Biochemist: This site on the TfoX-like protein from Camelimonas mixes greasy methionines and aromatic rings with positively charged lysines and arginines. How does an 81-residue minibinder accommodate both kinds of chemistry?

The target sequence: MAWDPELERHIRAALDGLPWLGEKRMFGGLAWMVEGNMLCAAIKPGLMARVGKAAEAEMLALPGVGPMGAGARRMGGWVLAGEDAWRDGDVRQRLLSTAMAHVMALPPKQP

The starting binder: MSELKRRAQRKIEALDEIAREYGDEDAAEWAEILKELGREVIELRGSEAETRKLYDSLAEAFRIFYMIFAAESEEFRDVLP

The predicted pose of the binder on its target:
Amino acid sequence: MAWDPELERHIRAALDGLPWLGEKRMFGGLAWMVEGNMLCAAIKPGLMARVGKAAEAEMLALPGVGPMGAGARRMGGWVLAGEDAWRDGDVRQRLLSTAMAHVMALPPKQP
Amino acid sequence: MSELKRRAQRKIEALDEIAREYGDEDAAEWAEILKELGREVIELRGSEAETRKLYDSLAEAFRIFYMIFAAESEEFRDVLP
């Protein structure tokens, strides 16, 4: 069991109507891509979002949102929303909007 | 060197290559962070249980790194364990 299908449904609903979004089935997750850069992913612990270093502190202040990382080490610019956070429509919308703004500004990666 | 330390060394080597090939600032930064963790596994002078615990953290982080930056590459799939 890799990720919660309800999370996937919520992400699809929030991103519906964006024909340029890619999807990529990954090892242990389902990712949404903007021109080859990962926007977010549904993974077993929750919703991973690439919000960027500038917005990271604001996103971490949202309830149920924590850093992505390994043990005590943080992956700057990436956050993880656990179940309570990604089920909260306001938290989910803020995360996805912030991630979209950041990733849309990145240089494209080729497929 | 124990088996876990050998696996950690292989992950350190793969991290450099994956980050270089991907060409993303986040990939380079995460690779350096994870290499530091890998060196901690190698240098740990503790029990096998302590080494396993630290190694498991590295292995989990490496799977995430691979998922984000190398998911379509077969070159490093054998490094995941």
């Amino acid at each position: 069991m890799a990720w919660d299908p309800e999370l996937e449904r919520h992400i699809r609903a929030a991103l519906d109507g964006l024909p340029w979004l890619g999807e990529k089935r990954m090892f242990g997750g389902l990712a949404w891509m903007v021109e080859g850069n990962m926007l977010c992913a549904a993974i077993k612990p929750g919703l991973m979002a690439r919000v960027g270093k500038a917005a990271e502190a604001e996103m971490l202040a949202l309830p149920g949102v924590g850093p992505m990382g390994a043990g005590a080490r943080r992956m700057g610019g990436w956050v993880l929303a656990g179940e309570d956070a990604w089920r909260d429509g306001d938290v989910r919308q803020r995360l996805l909007s912030t991630a979209m703004a950041h990733v849309m500004a990145l240089p494209p990666k080729q497929p | 060197m124990s088996e876990l330390k050998r696996r950690a060394q292989r992950k350190i080597e793969a991290l450099d290559e994956i980050a270089r090939e991907y060409g993303d600032e986040d990939a380079a930064e995460w690779a350096e962070i994870l290499k530091e963790l890998g060196r901690e596994v190698i240098e740990l002078r503790g029990s096998e249980a302590e080494t396993r615990k630290l190694y498991d953290s590295l292995a989990e982080a490496f799977r995430i790194f691979y998922m984000i930056f190398a998911a379509e590459s077969e070159e490093f799939r054998d490094v995941l364990p």

Structural biologist: We can follow its substitutions to see. All structures and binding effects here come from computation rather than measurement.

Biochemist: Does the binder with Tyr22→His + Asp24→Val + Ile33→Leu + Leu34→Ile make a weaker or stronger partner?

Structural biologist: Weaker, the prediction says. His22 loses hold of target Lys109, and Val24 cannot keep the salt bridge to target Arg50. In the second helix, Leu33 and Ile34 both touch target Met75, but binder Asp26 loses its hydrogen bond to target Trp78. The polar losses may be responsible.

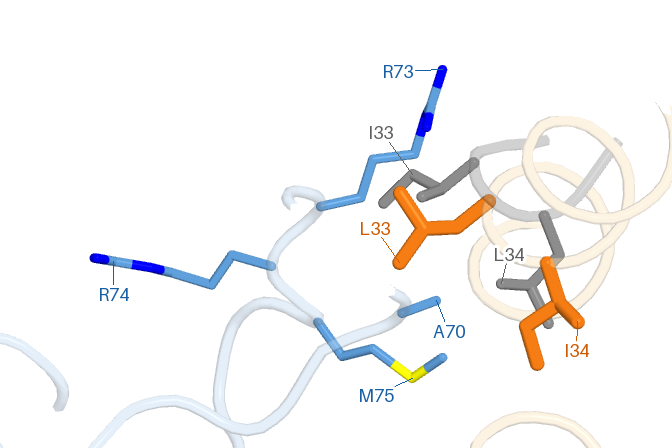
Ile33→Leu and Leu34→Ile near target Ala70, Arg73, Arg74 and Met75, with old side chains gray, new ones orange and target residues blue. In every panel, a dashed line is a polar contact in that particular model; a bond that most other predictions lack is treated as absent in the text.

Biochemist: Would Asp24→Glu + Glu29→Lys + Ile68→Ala + Glu72→Asp mature affinity?

Structural biologist: No, predicted affinity erodes badly, and no reliable binding arrangement emerges. Binder Glu29 originally pairs with target Lys53, so reversing its charge is one suspect among these substitutions.

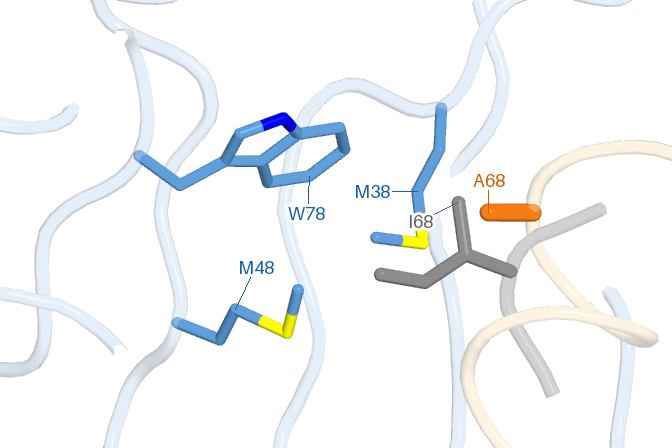
Ile68→Ala beside target Met38, Met48 and Trp78.

Biochemist: Rate Asp26→Arg: helps, hurts, or neutral?

Structural biologist: It is predicted to hurt greatly, leaving the binder's placement uncertain. Asp26, in the second helix, pairs with target Arg50 and hydrogen-bonds to target Trp78. Arginine probably forfeits both and sets like charges together.

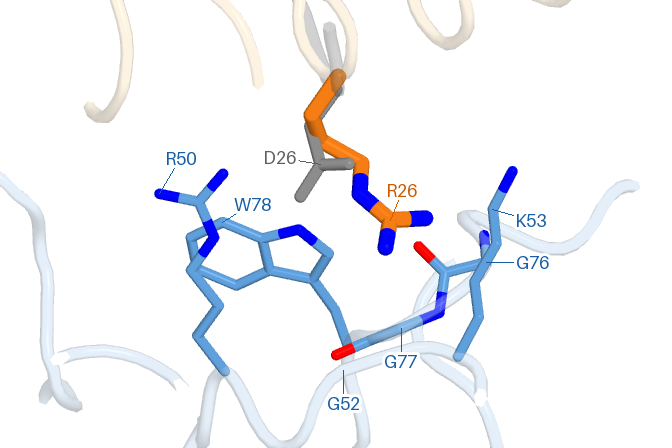
Asp26→Arg, overlaid on the earlier design's pose, near target Arg50, Lys53 and Trp78.

Biochemist: Is Asp24→Glu + Trp30→Phe + Glu40→Gly + Ile68→Tyr an improvement or a regression?

Structural biologist: A large predicted regression, with no trustworthy complex. The set shrinks the ring lying against target Met75 and Trp78, removes the acid facing target Arg73, and enlarges position 68. Their effects cannot be separated.

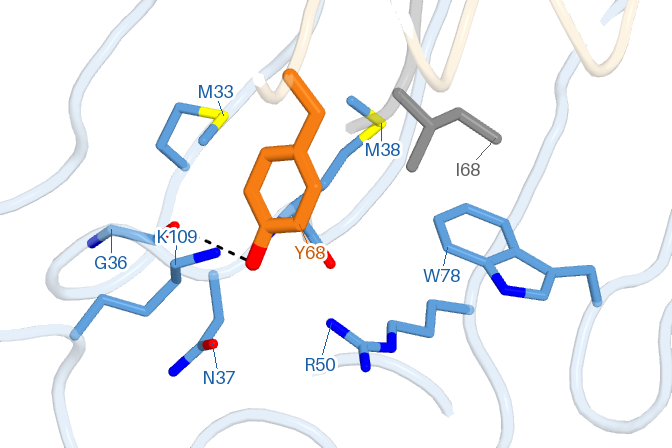
Ile68→Tyr among target Met33, Met38, Arg50, Trp78 and Lys109.

Biochemist: Is the starting binder weaker or stronger with Ile68→Ala alone?

Structural biologist: Stronger in the model, making it the best design so far. In the third helix, Ile68 touches target Met38, Met48 and Trp78; alanine gives up Met48. Meanwhile binder Met67 reaches target Ala41, and binder Phe69 reaches Trp78. A smaller side chain may let the helix settle better, so the earlier set containing it probably suffers from its other substitutions.

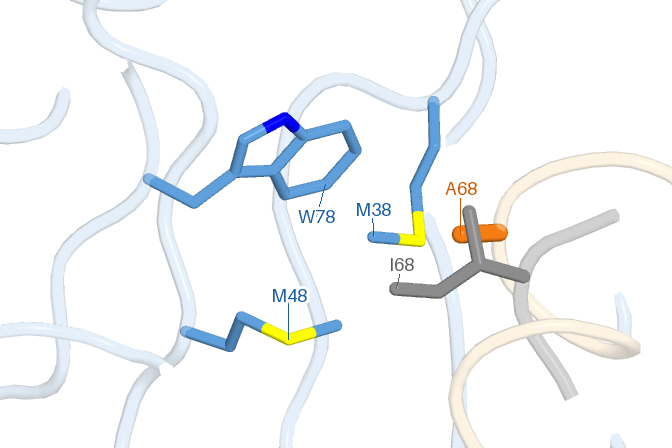
Ile68→Ala facing target Met38, Met48 and Trp78.

Biochemist: Building on that, is Glu40→Ser affinity-maturing?

Structural biologist: No, computed affinity stays about flat, and Glu40 is retained. Serine drops the second helix's salt bridge to target Arg73, suggesting that this pair contributes little.

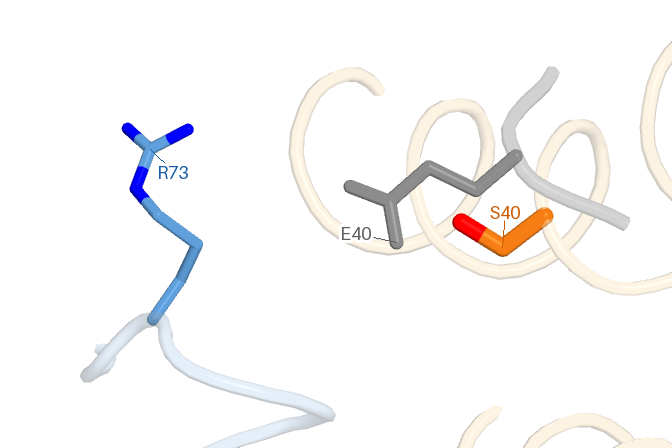
Glu40→Ser near target Arg73.

Biochemist: Does Glu29→Met help, hurt, or do neither?

Structural biologist: It is expected to hurt severely, and the binder finds no dependable position. Methionine has similar reach but no charge to offer target Lys53, so this second-helix salt bridge seems to matter much more.

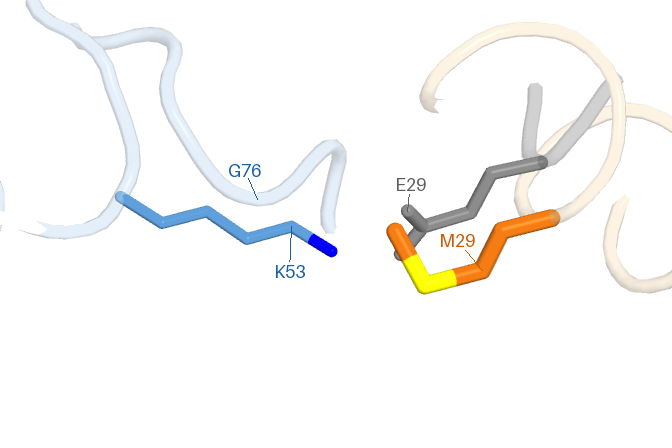
Glu29→Met near target Lys53 and Gly76.

Biochemist: Is Glu60→Tyr an improvement or a regression over the best design so far?

Structural biologist: A predicted improvement, and it is carried forward. Glu60, in the third helix, has no lasting partner, whereas tyrosine rests against target Pro45, a natural match for an aromatic face. Binder Ile64 also meets target Ile43, and binder Met67 gains a backbone hydrogen bond with target Lys24.

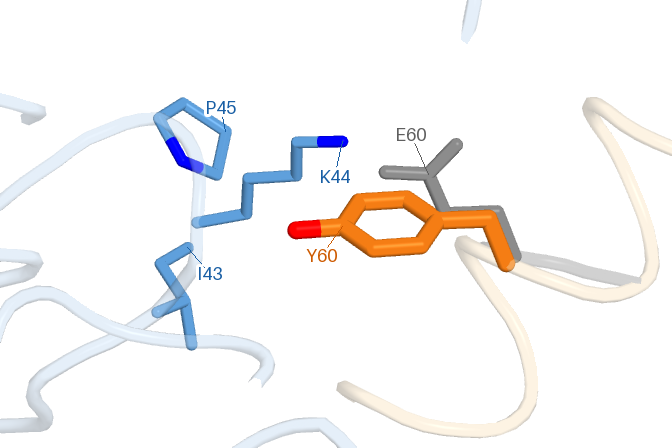
Glu60→Tyr beside target Ile43, Lys44 and Pro45.

Biochemist: Does Glu43→Arg + Ala61→Tyr + Ala71→Pro + Glu72→Tyr give a weaker or stronger partner?

Structural biologist: Stronger, by prediction, and the whole set joins the best design so far. Ala61 only grazes target Ala70, but tyrosine covers the target's Met68, Gly69 and Ala70 loop and hydrogen-bonds to the Gly69 backbone. After the third helix, Pro71 newly contacts target Lys24 and Met33, and Tyr72 leans more fully on Lys24. Arg43 has no steady partner, and binder Tyr60 leaves target Pro45. Broader nonpolar contact plausibly helps, but no one substitution can claim the gain.

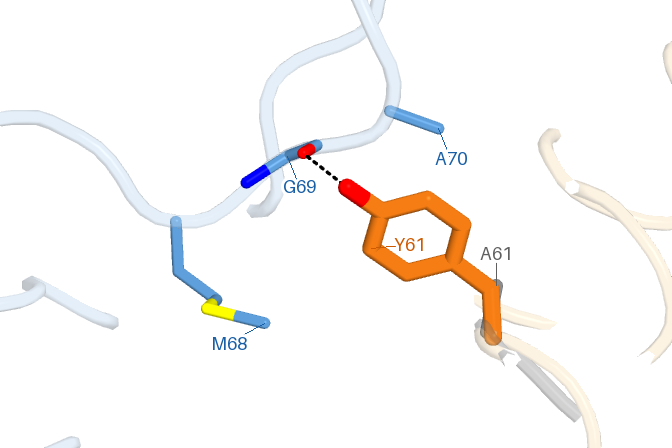
Ala61→Tyr against target Met68, Gly69 and Ala70.

Biochemist: Would Glu75→Arg mature affinity?

Structural biologist: No, modelled affinity is essentially level, so Glu75 stays. Neither side chain at this binder loop position engages the target steadily, which may explain the tolerance.

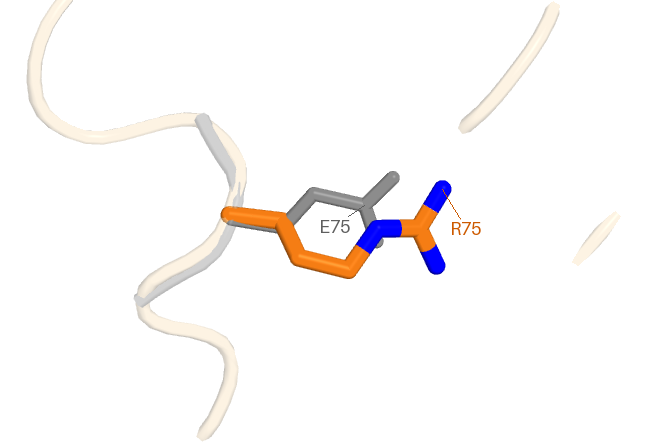
Glu75→Arg, with no target residue close enough to draw.

Biochemist: How does Leu54→Arg rate?

Structural biologist: It hurts predicted binding greatly. Neither residue has steady target contact, yet the binder shifts: its Asp26 loses the hydrogen bond to target Trp78, and its Leu34 leaves target Met75. Perhaps this third-helix leucine supports the binder's fold, though the contacts cannot establish that.

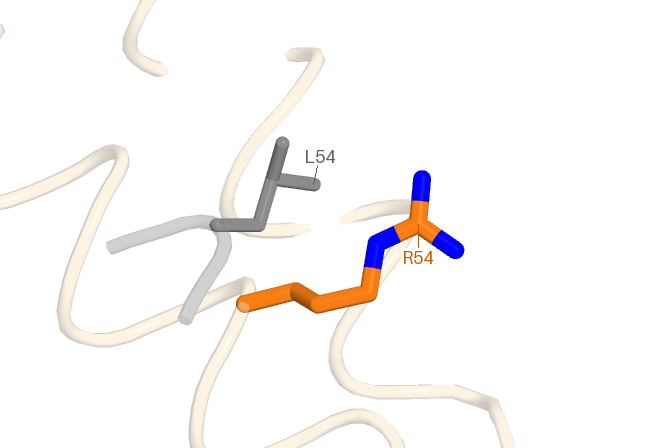
Leu54→Arg, with the old binder overlaid on the new pose and no target residue near enough to draw.

Biochemist: Is Glu29→Gly + Phe69→Leu + Pro71→Ile + Arg77→Gln an improvement or a regression?

Structural biologist: A steep computed regression. Gly29 abandons target Lys53, and Gln77 leaves target Phe27. Leu69 trades contact with target Trp78 for a backbone hydrogen bond with target Lys109, while Ile71 merely brushes target Met26. Losing Glu29 again is suspicious, but it is not isolated here.

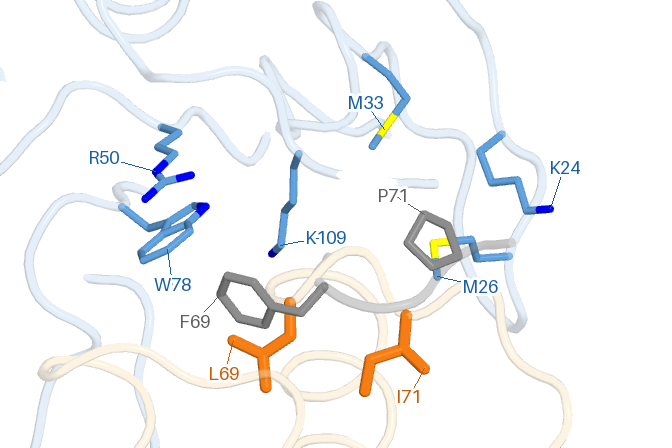
Pro71→Ile and Phe69→Leu near target Lys24, Met26, Met33, Trp78 and Lys109.

Biochemist: Is the Met67→Tyr variant weaker or stronger?

Structural biologist: Weaker, according to the model. From the third helix, methionine nestles among target Met26, Gly29, Ala31 and Met38; of these, tyrosine keeps only Met26, adding target Lys24. A flexible chain probably fits this hollow better than a rigid ring, and new contacts by binder Tyr72 do not compensate.

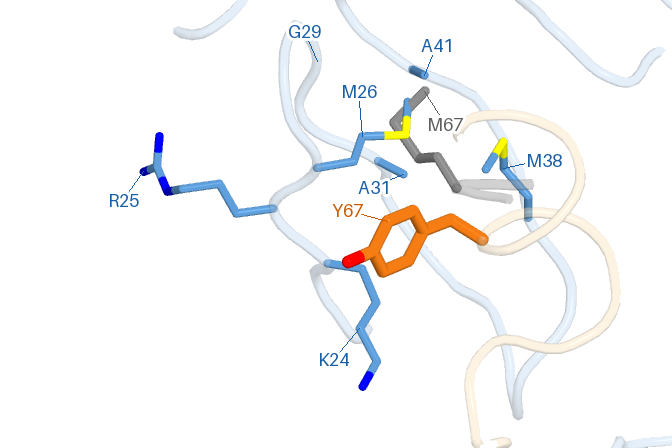
Met67→Tyr among target Lys24, Met26, Gly29, Ala31 and Met38.

Biochemist: Is Leu34→Ile + Glu40→Lys + Arg63→Leu + Phe69→Arg affinity-maturing?

Structural biologist: No, expected affinity falls sharply. Ile34 and Leu63 preserve contact with target Met75 and Phe27, respectively. However, Lys40 loses target Arg73, and Arg69 only skims target Trp78, Lys24 and Lys109. Adding positive charge beside basic residues is a plausible cause.

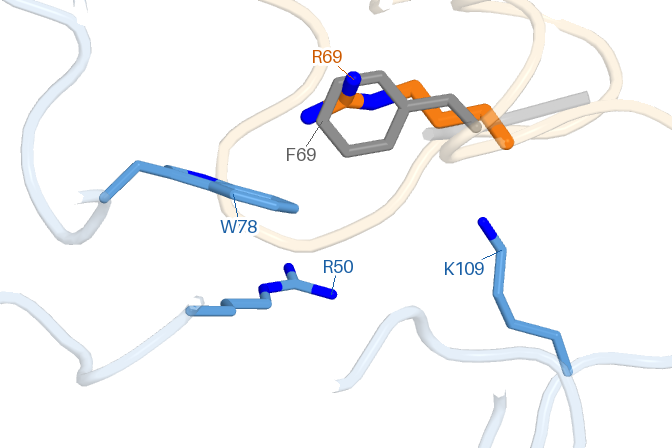
Phe69→Arg near target Arg50, Trp78 and Lys109.

Biochemist: What is the rating for Asp26→Tyr?

Structural biologist: It hurts heavily in the prediction. Tyrosine lies against target Arg50 and Lys53 and hydrogen-bonds to the Lys53 backbone, but sacrifices the salt bridge and the bond to target Trp78. Binder Pro71 and Tyr72 also leave target Lys24. As with arginine, a larger side chain seems a poor replacement for this short acid.

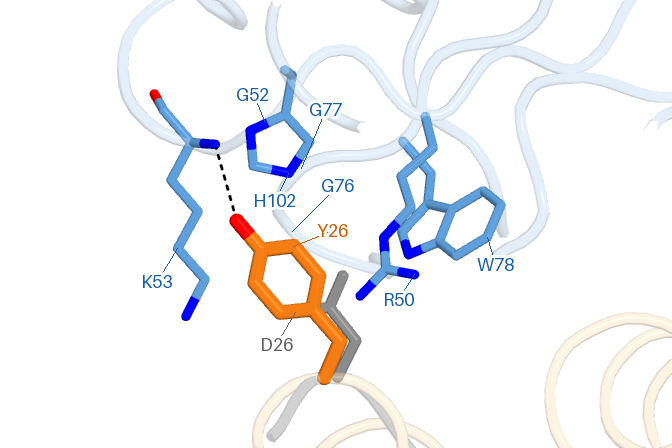
Asp26→Tyr near target Arg50, Lys53, Trp78 and His102.

Biochemist: Is Ala68→Ile an improvement or a regression?

Structural biologist: A predicted regression. Isoleucine regains target Met48, but binder Phe69 loses target Trp78 and binder Tyr66 loses target Phe27. This again suggests that bulk here keeps neighbors from seating well.

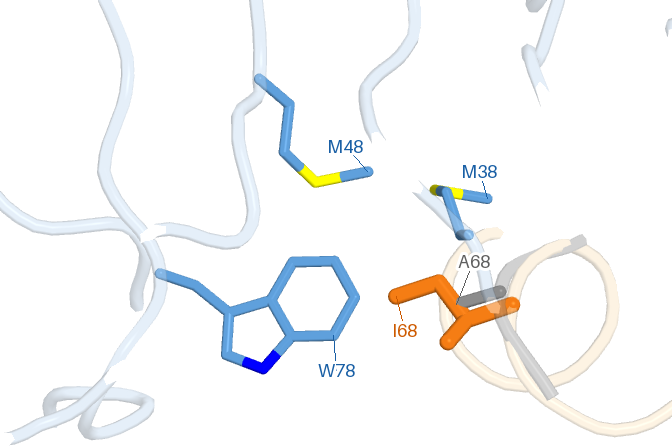
Ala68→Ile beside target Met38, Met48 and Trp78.

Biochemist: Which design is best overall?

Structural biologist: The one carrying Glu43→Arg + Glu60→Tyr + Ala61→Tyr + Ile68→Ala + Ala71→Pro + Glu72→Tyr. It is predicted to bind far better than the start, with a confidently modelled interface.

Its sequence: MSELKRRAQRKIEALDEIAREYGDEDAAEWAEILKELGREVIRLRGSEAETRKLYDSLAYYFRIFYMAFAPYSEEFRDVLP

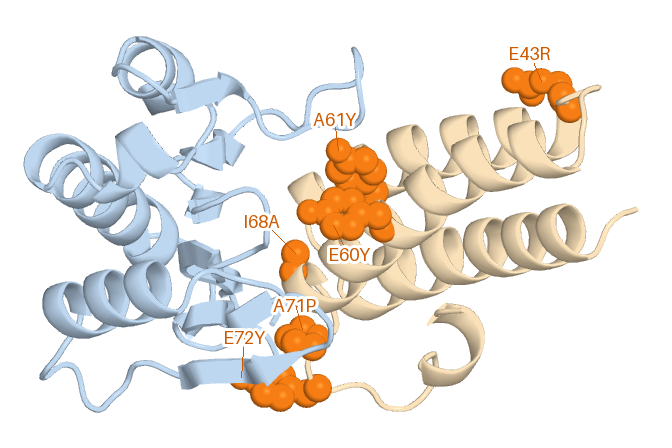
The whole final complex, with the target pale blue, the binder pale orange and side chains that differ from the start as orange spheres.

Biochemist: So what does this target want from a binder?

Structural biologist: The predictions favor acids at binder positions 26 and 29, facing target Arg50 and Lys53, while the acid at 40 appears dispensable. Binder Trp30, Ile33 and Leu34 cover target Met75. In the third helix, they favor flexible methionine at 67 and small alanine at 68, beside target Met38, with Phe69 reaching target Trp78. Tyrosine at 60 helps, although its own contact does not persist. Binder Tyr61, Pro71 and Tyr72 extend the interface, but are supported only as part of a set. The predictions argue against losing either key acid, adding bulk at 67 or 68, and putting arginine in place of binder Leu54, even though it makes no steady contact with the target.